Fitting an antibody to a bacterial zinc-finger protein

A glutamate sat on a loop of the target, ringed by arginine and histidine side chains from an antibody's heavy chain. It marked an acidic patch on a transcription factor zinc-finger domain-containing protein from Pseudonocardiaceae, of which the sequence below may be a single domain. The binder was an antibody Fv, made of paired heavy and light variable domains.

Target: MTTLDTCPHCGTSQLGSRIPTEQRLAYGGASHYSRTLGVEIPGVYDGVLYWRCPDCGGRWHRFPPGHHLRQRAEPYVGVGIR

Starting design: VH: QVQLQESGPGLVKPSETLSLTCTVSGGPVLNPDHSLGWIRQPPGKGLEWIGSIFHNGITLYNPSLKSRVTISVDTSKNQFSLKMNSMTAADTAVYYCARGRLGGSGDRLHRGPGYFNYWGQGTLVTVSS VL: QSALTQPPSVSGAPGQRVAISCTGSSANISPDNYVHWYQQLPRTAPKLLIYGNSNRASGVPDRFSGSQSGTSASLVITGLQPEDEADYFCQSYDSSLSSTVFGTGTKVTVL

In silico complex, binder last:
Amino acid sequence: MTTLDTCPHCGTSQLGSRIPTEQRLAYGGASHYSRTLGVEIPGVYDGVLYWRCPDCGGRWHRFPPGHHLRQRAEPYVGVGIR
Amino acid sequence: QVQLQESGPGLVKPSETLSLTCTVSGGPVLNPDHSLGWIRQPPGKGLEWIGSIFHNGITLYNPSLKSRVTISVDTSKNQFSLKMNSMTAADTAVYYCARGRLGGSGDRLHRGPGYFNYWGQGTLVTVSS
Amino acid sequence: QSALTQPPSVSGAPGQRVAISCTGSSANISPDNYVHWYQQLPRTAPKLLIYGNSNRASGVPDRFSGSQSGTSASLVITGLQPEDEADYFCQSYDSSLSSTVFGTGTKVTVL
Repeated sequence: MTTLDTCPHCGTSQLGSRIPTEQRLAYGGASHYSRTLGVEIPGVYDGVLYWRCPDCGGRWHRFPPGHHLRQRAEPYVGVGIR
Repeated sequence: QVQLQESGPGLVKPSETLSLTCTVSGGPVLNPDHSLGWIRQPPGKGLEWIGSIFHNGITLYNPSLKSRVTISVDTSKNQFSLKMNSMTAADTAVYYCARGRLGGSGDRLHRGPGYFNYWGQGTLVTVSS
Repeated sequence: QSALTQPPSVSGAPGQRVAISCTGSSANISPDNYVHWYQQLPRTAPKLLIYGNSNRASGVPDRFSGSQSGTSASLVITGLQPEDEADYFCQSYDSSLSSTVFGTGTKVTVL
């Protein structure tokens, strides 16, 4: 899973507040919370289908080209968006 | 769609252990994008987070309850459970199971259990004295 | 004793606007620490209404809106309807308590 640190549209950092050390294992060892909004579309995929910036509202793909969920996300993210 | 349903006894004696089970339908109980939580609501009062379990098996608990709470998952039955020891009258409440959403990017980022977008109907547990 | 304080009740006539405040502290409401909102109809489970300060959950009408400023958040209902009569709770993470916290709750009455 690729780490995303900045919004590809507005460049704003997606790094949030620090996770207390005692809680980091629950989050896979991450050191900070994310500011990025994961978007779930009921009936399409039971999970995060794409990302949304809390600052500019810009949307981008979670899944790489060729992934079966990438195509399902296209109507929501927009054609040609990375 | 995903649905959650609590099951377990409605009456527990003081000092005994509460055991509740939540059955998940319409999707797998474990998912890397979600956490599973228990929340309670005393009659006529507000909501209190009890704890959550994550897809990697790690649990986080409300520190005020941590010493007497255990949350676990049974993937073969698509269920997760709550055990709460040493029940008292103050523990009388409606108990909800819920599924919470995790965010993610970069260093695997979340805000605690996040928010809970699926809830069970709730089950009243009365601790008789 | 709740880390997030809400007015106990608000009321409005059908078609009016009501606003519900959620007052916290830097430990639980900040630009880096989102507020979520739930609607609880009588004798039902809470239902997610707003997440990430201002994003409506699926199926939530656009007459519901949320915002965050400083250490406070607000839920606004415009065009109030009879089915909006419910309890409303805010929720966030509190770093000083190391816990998810819910607001004290607000009963909305439709007159």

Nothing here was measured: the structures were predicted, and each effect came from comparing computed interfaces. Antibody residues carry H: for heavy or L: for light, and target residues have no prefix. Numbering runs sequentially along each chain and follows no antibody scheme. Each mutant was made from the best design so far, called the incumbent.

Mutant 1. H:R101V/H:S105N/L:Y34K/L:S98K altered both chains. H:Arg101, in CDR-H3, had formed a salt bridge with that glutamate, Glu40, hydrogen-bonded to the Gly38 backbone and leaned on Val48. L:Tyr34, in CDR-L1, had lain against Arg35, Leu37 and Pro54 while bonding to the Arg35 backbone. The serines had only grazed the target. Predicted affinity was far lower, and the starting design stayed. No reliable binding arrangement emerged, so the cause was unclear, although a lysine near Arg35 could have been repelled.

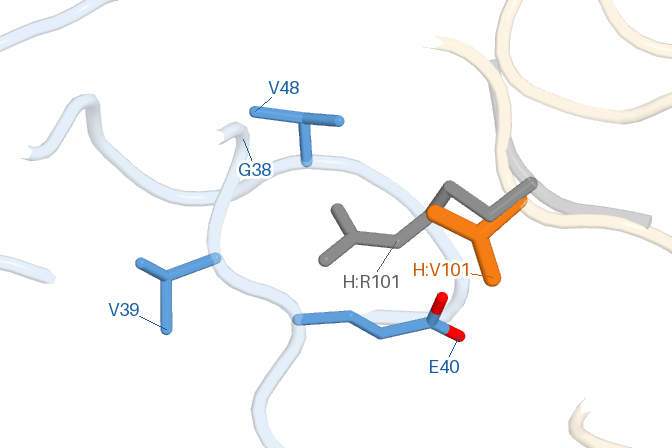
H:R101V is laid onto the incumbent's pose near Gly38, Glu40 and Val48, with the old side chain gray, the new one orange and target residues blue. Dashes in these pictures mark polar contacts in a single prediction; only those that persist from model to model count as bonds in the text.

Mutant 2. In H:D33Y/L:S98L, a CDR-H1 aspartate became aromatic. H:Asp33 had nestled against Gly47 and Val48, hydrogen-bonded to the Val48 backbone and paired with Arg62, while L:Ser98 had brushed Glu22 and Gln23. The predicted effect was negative. The antibody could not be placed with confidence, but a plausible cost was the loss of a compact carboxylate suited to both a backbone amide and an arginine.

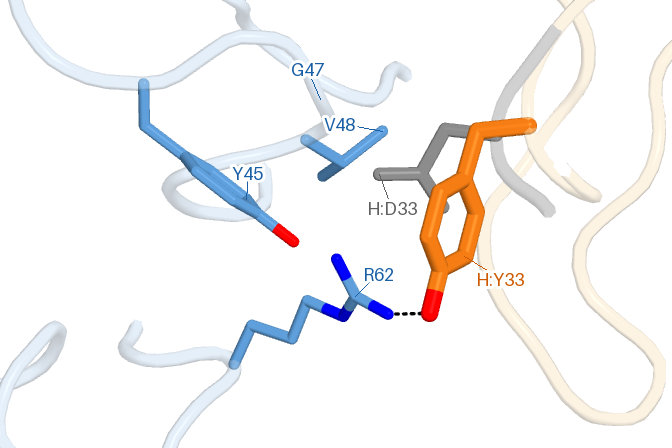
H:D33Y is shown with Tyr45, Gly47, Val48 and Arg62.

Mutant 3. H:L109P/H:G112S changed CDR-H3, where the leucine had rested on His32 and Ser34 and the glycine had skimmed Tyr27 and Tyr33. Predicted affinity was higher, and this became the incumbent. Both new residues made only faint contact with Ser34, which did not explain the gain. Proline restricts the backbone and serine is less flexible than glycine, so the pair may have steadied a useful loop shape.

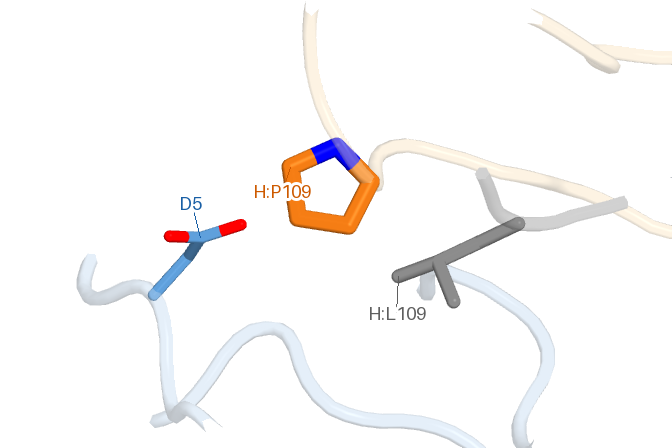
H:L109P is shown near Asp5, with the earlier binder laid onto the mutant's pose.

Mutant 4. H:S112Y/H:Y118M/L:Y34D/L:Y93V added one tyrosine and removed three. H:Ser112 had lightly touched Ser34, and H:Tyr118 had grazed Glu40 and Pro42. L:Tyr34 had covered the Arg35 patch, while L:Tyr93, in CDR-L3, had bonded to Gln23 and leaned on Tyr33. The predicted effect was strongly negative. H:Tyr112 only brushed Tyr27 and Tyr33, and the other new residues held no lasting contact. Lost light-chain packing may have contributed, as may the added bulk in CDR-H3.

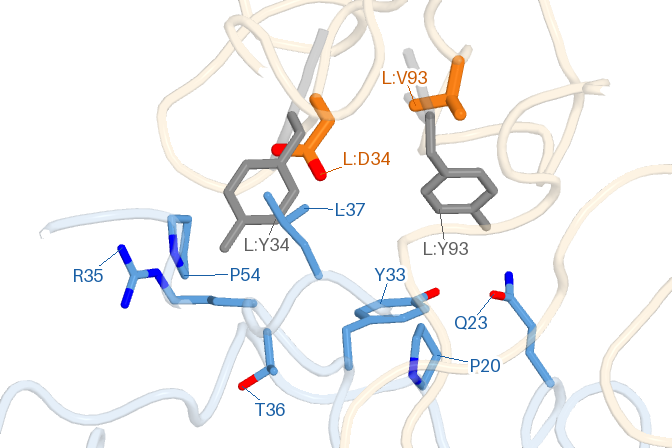
L:Y34D/L:Y93V is shown with Gln23, Tyr33, Arg35, Leu37 and Pro54.

Mutant 5. H:D33K/H:R111L reversed the charge facing Arg62 and replaced a CDR-H3 arginine that had lain along Tyr33 and Ser34, bonding backbone to backbone with the latter. Predicted affinity came out much lower. With no trustworthy pose to inspect, repulsion between H:Lys33 and Arg62 was a reasonable guess, though its share could not be separated from that of H:R111L.

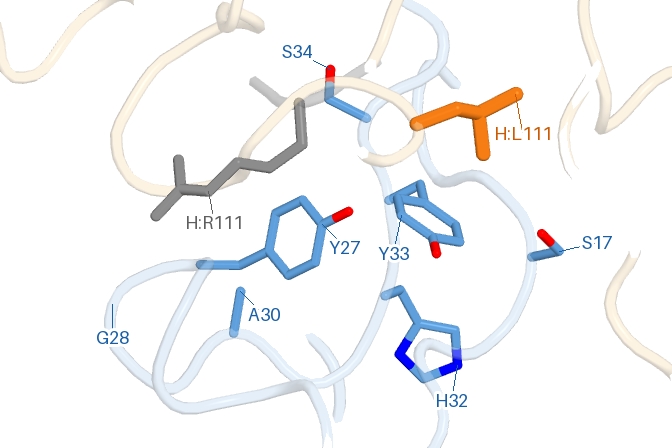
H:R111L is laid onto the incumbent's pose near Tyr27, His32, Tyr33 and Ser34.

Mutant 6. L:Y34G/L:Y93I removed the light-chain rings that had met Arg35, Leu37 and Pro54 on one side and Gln23 and Tyr33 on the other. The predicted effect was roughly neutral, and the incumbent stayed. L:Gly34 lost hold of the target, but L:Ile93 still pressed against Tyr33. Elsewhere, L:Asn33 bonded to Ser17, L:Asn55 reached Leu37 and H:Ser105 met Trp51, while L:Ser58 left Pro42. The gains may have offset the losses, and neither tyrosine appeared indispensable.

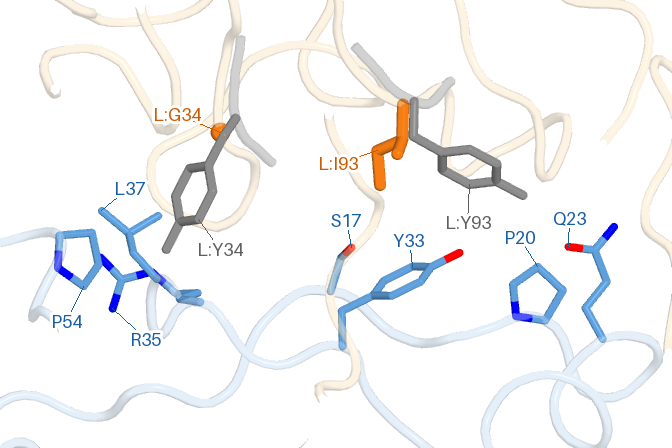
L:Y34G/L:Y93I is shown with Ser17, Gln23, Tyr33, Arg35, Leu37 and Pro54.

Mutant 7. H:D33G/L:N55R deleted the side chain that had engaged Val48 and Arg62, and replaced a CDR-L2 asparagine that had hydrogen-bonded to Arg52. The result was a far lower predicted affinity. H:Gly33 made no stable contact. L:Arg55 lay against Leu37 and Arg52, bringing like charges close together. The missing salt bridge and the new repulsion could both have mattered.

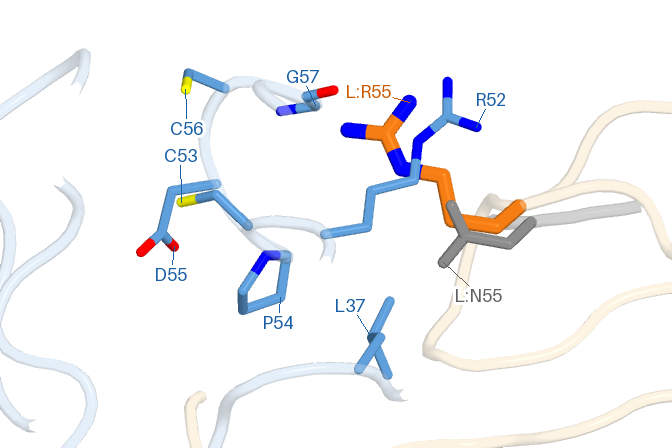
L:N55R is shown with Leu37, Arg52, Cys53 and Pro54.

Mutant 8. In H:G103S/H:Y118F/L:Y34N/L:Y93E, the glycine had had no consistent partner and H:Tyr118 had skimmed Glu40 and Pro42. The light-chain tyrosines had held the Arg35 patch, Gln23 and Tyr33. Together the replacements had a negative predicted effect. H:Ser103 grazed the stretch from Ser34 to Gly38, and H:Phe118 brushed Glu40. L:Asn34 kept the bond to the Arg35 backbone without the packing, and L:Glu93 disengaged. New bonds from H:Gly104 to Thr36 and H:Tyr115 to Gly38 apparently did not compensate, perhaps because position 93 no longer covered Tyr33.

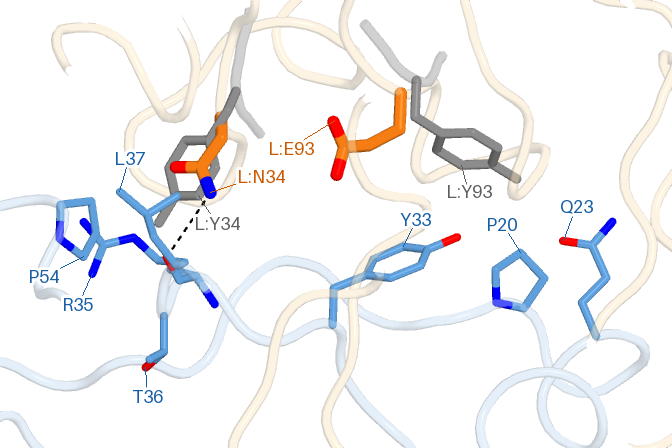
L:Y34N/L:Y93E is shown with Gln23, Tyr33, Arg35, Leu37 and Pro54.

Mutant 9. H:D33L/L:Y34S replaced the aspartate paired with Arg62 and the tyrosine spanning Arg35, Leu37 and Pro54. Predicted affinity was much lower, and the modelled complex was too uncertain to read. Leucine resembles aspartate in shape, but its side chain forms neither salt bridges nor hydrogen bonds. Since mutant 6 had tolerated losing L:Tyr34, suspicion fell mainly on the heavy-chain replacement.

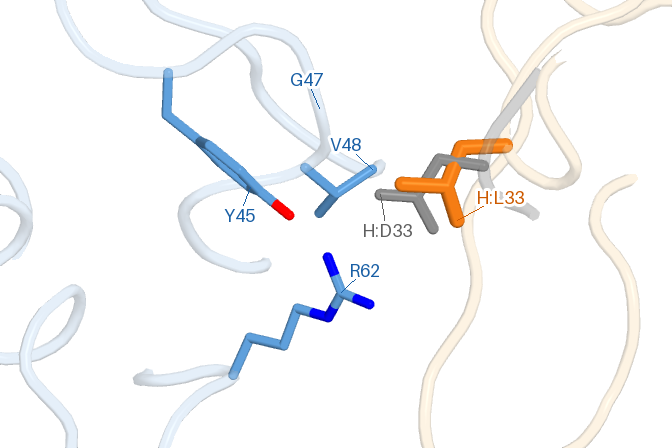
H:D33L is shown with Tyr45, Gly47, Val48 and Arg62.

Mutant 10. H:H34Y/H:L60H/H:H110V/H:R111Y touched every heavy-chain CDR. H:His34 had bonded to Glu40 and rested on Asp46, H:Leu60 had met Gln23, H:His110 had grazed Ser34 and Thr36, and H:Arg111 had lined Tyr33 and Ser34. The predicted effect was negative. Yet H:Tyr34 kept the Glu40 bond and added one to the Gly47 backbone, H:His60 met Gln23 and Tyr27, and H:Val110 settled on Ser34. H:Tyr111 shifted to Tyr27 while retaining the backbone bond to Ser34. H:Asp33 lost its contact with Gly47, possibly through crowding, but the contacts offered no clear explanation.

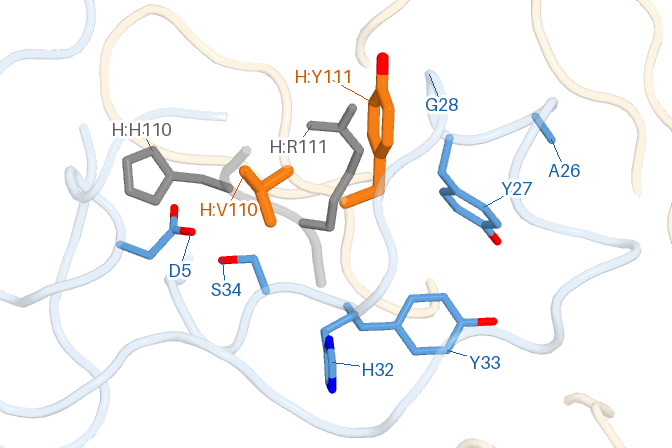
H:H110V/H:R111Y is shown with Asp5, Tyr27, His32, Tyr33 and Ser34.

Mutant 11. H:D33F/H:N56I/L:Y34V/L:Y93H exchanged the partner of Arg62, a CDR-H2 asparagine bonded to the Leu25 backbone, and the tyrosines facing Arg35 and Tyr33. A large negative effect was predicted. No dependable pose was found, and blame could not be assigned. Still, H:Asp33 had now given way to aromatic, basic, aliphatic and minimal residues, always in mutants with lower predicted affinity.

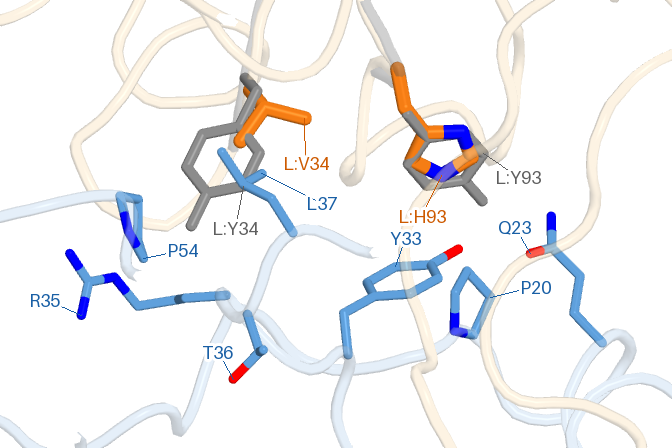
L:Y34V/L:Y93H is shown with Gln23, Tyr33, Arg35, Leu37 and Pro54.

Mutant 12. H:R101I/H:R108S removed two arginines from CDR-H3. In the incumbent, H:Arg101 had merely leaned on Val48, its original salt bridge gone, and H:Arg108 had had no regular partner. Predicted affinity was far higher, and both replacements were carried forward. H:Ile101 fitted against Glu40, Gly47 and Val48, while H:Ser108 brushed Leu4. H:Gly104 and H:Tyr115 bonded to the backbones of Thr36 and Gly38, and L:Tyr51 reached Val39, although L:Tyr93 lost its Gln23 bond and L:Ser58 left Pro42. Shedding long, unpaired charges may have let the loop settle along the target's strand. The similar valine in mutant 1 had come with different companions, at a stage when H:Arg101 still paired with Glu40.

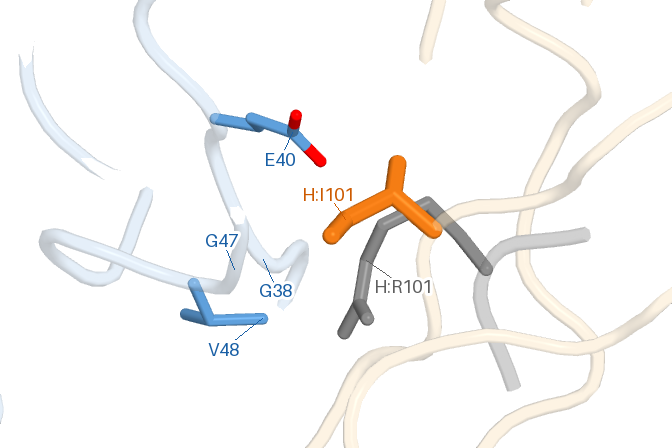
H:R101I is shown with Gly38, Glu40, Gly47 and Val48.

Mutant 13. H:P113D/L:Y51F replaced a CDR-H3 proline that had rested on Tyr33 and a framework tyrosine that had contacted Leu37, Val39 and Arg52, hydrogen-bonding to the last. Predicted affinity was lower. H:Asp113 found no lasting partner, and L:Phe51 kept Leu37 and Val39 but lost Arg52. CDR-H3 also rearranged: H:Ile101 traded Gly47 and Val48 for Gly38, and H:Arg111 lost its backbone bond to Ser34 as H:Ser105 and H:Ser108 moved in. Either the proline ring or the tyrosine hydroxyl could have been the important loss.

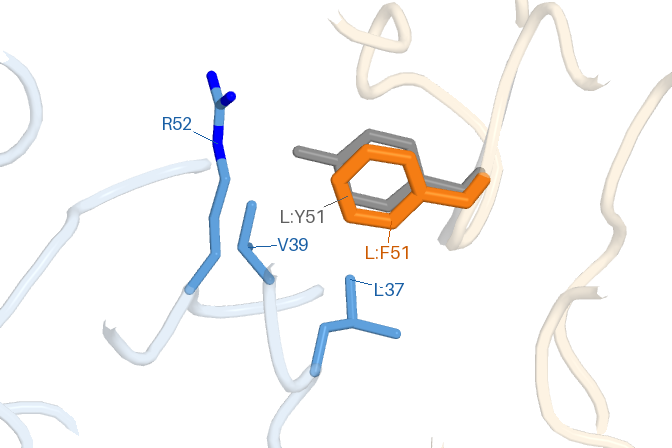
L:Y51F is shown with Leu37, Val39 and Arg52.

Mutant 14. H:G103L/L:Y93F enlarged a glycine that had skimmed Thr36, Leu37, Gly38 and Trp51, and trimmed a tyrosine that by then both touched and hydrogen-bonded to Tyr33. The predicted effect was sharply negative. L:Phe93 stayed on Tyr33 without the bond, and H:Leu103 made only glancing contacts. CDR-H3 gained contacts with Tyr33, Ser34 and Trp51, but CDR-H2 loosened its grip on Leu25 and Ala26. Bulk at position 103 may have shifted the antibody, which would also fit the serine in mutant 8.

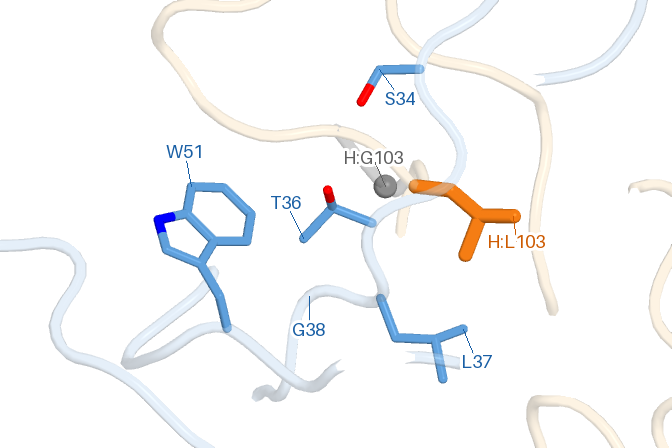
H:G103L is shown with Ser34, Thr36, Leu37, Gly38 and Trp51.

Mutant 15. H:S105A/L:Y34V/L:S54N/L:S98T changed three serines and the tyrosine on the Arg35 patch. H:Ser105 had hovered near Leu4, Asp5, Ser34, Thr36 and Trp51, L:Ser54 had had no firm contact, and L:Ser98 had rested on Gln23. The predicted effect was positive, making this the incumbent. L:Val34 sat against Arg35 and Pro54 without the old hydrogen bond, H:Ala105 and L:Thr98 touched the target only lightly, and L:Asn54 stayed free. H:Arg111 gained a bond to the His32 backbone, L:Asp32 exchanged its Arg35 salt bridge for a backbone bond with Ser17, and H:Ile101 moved from Gly47 and Val48 to Gly38. A better backbone fit may explain the gain, but no single replacement could be credited.

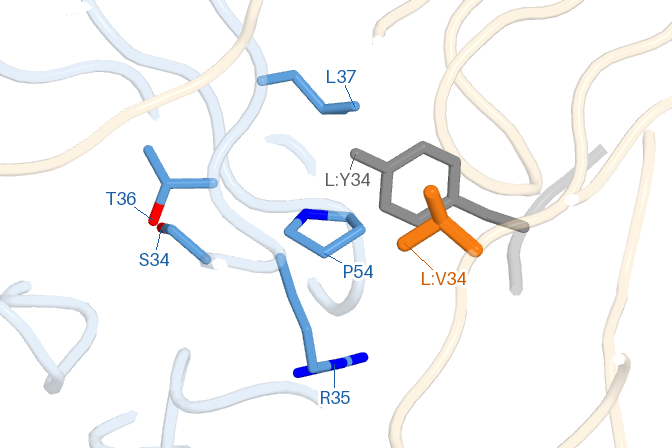
L:Y34V is shown with Ser34, Arg35, Thr36, Leu37 and Pro54.

Mutant 15 was the best design overall, with a confidently modelled interface and far higher predicted affinity than the start. It carried H:R101I/H:S105A/H:R108S/H:L109P/H:G112S/L:Y34V/L:S54N/L:S98T.

Final design: VH: QVQLQESGPGLVKPSETLSLTCTVSGGPVLNPDHSLGWIRQPPGKGLEWIGSIFHNGITLYNPSLKSRVTISVDTSKNQFSLKMNSMTAADTAVYYCARGILGGAGDSPHRSPGYFNYWGQGTLVTVSS VL: QSALTQPPSVSGAPGQRVAISCTGSSANISPDNVVHWYQQLPRTAPKLLIYGNNNRASGVPDRFSGSQSGTSASLVITGLQPEDEADYFCQSYDSSLTSTVFGTGTKVTVL

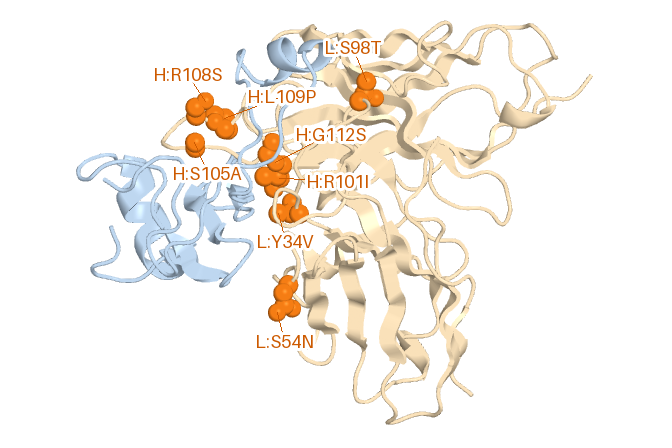
The whole final complex is shown with the target pale blue, the binder pale orange and the side chains that differ from the start as orange spheres.

Because replacements always came in groups, the lessons for single positions remained inferences. The predictions favored charges with partners: H:Asp33 against Arg62 and the Val48 backbone, H:Arg99 against Glu40 and Asp46, and H:Arg111 against Asp5. In CDR-H3 they favored hydrophobic H:Ile101, tiny H:Gly103 and rigid H:Pro109 and H:Pro113, with hydrogen bonds to the target backbone between His32 and Gly38. H:Phe54, H:Ile58 and H:Leu60 supplied a nonpolar cover for the helix around Ala26.

On the light chain, the predictions favored hydrogen-bonding L:Tyr51 and L:Asn55 beside Arg52, and a side chain at position 93 able to pack against Tyr33. Position 34 was more forgiving, and valine sufficed. They argued against replacing H:Asp33, adding bulk at H:Gly103, placing positive charges beside the target's arginines, and keeping unpaired arginines in CDR-H3.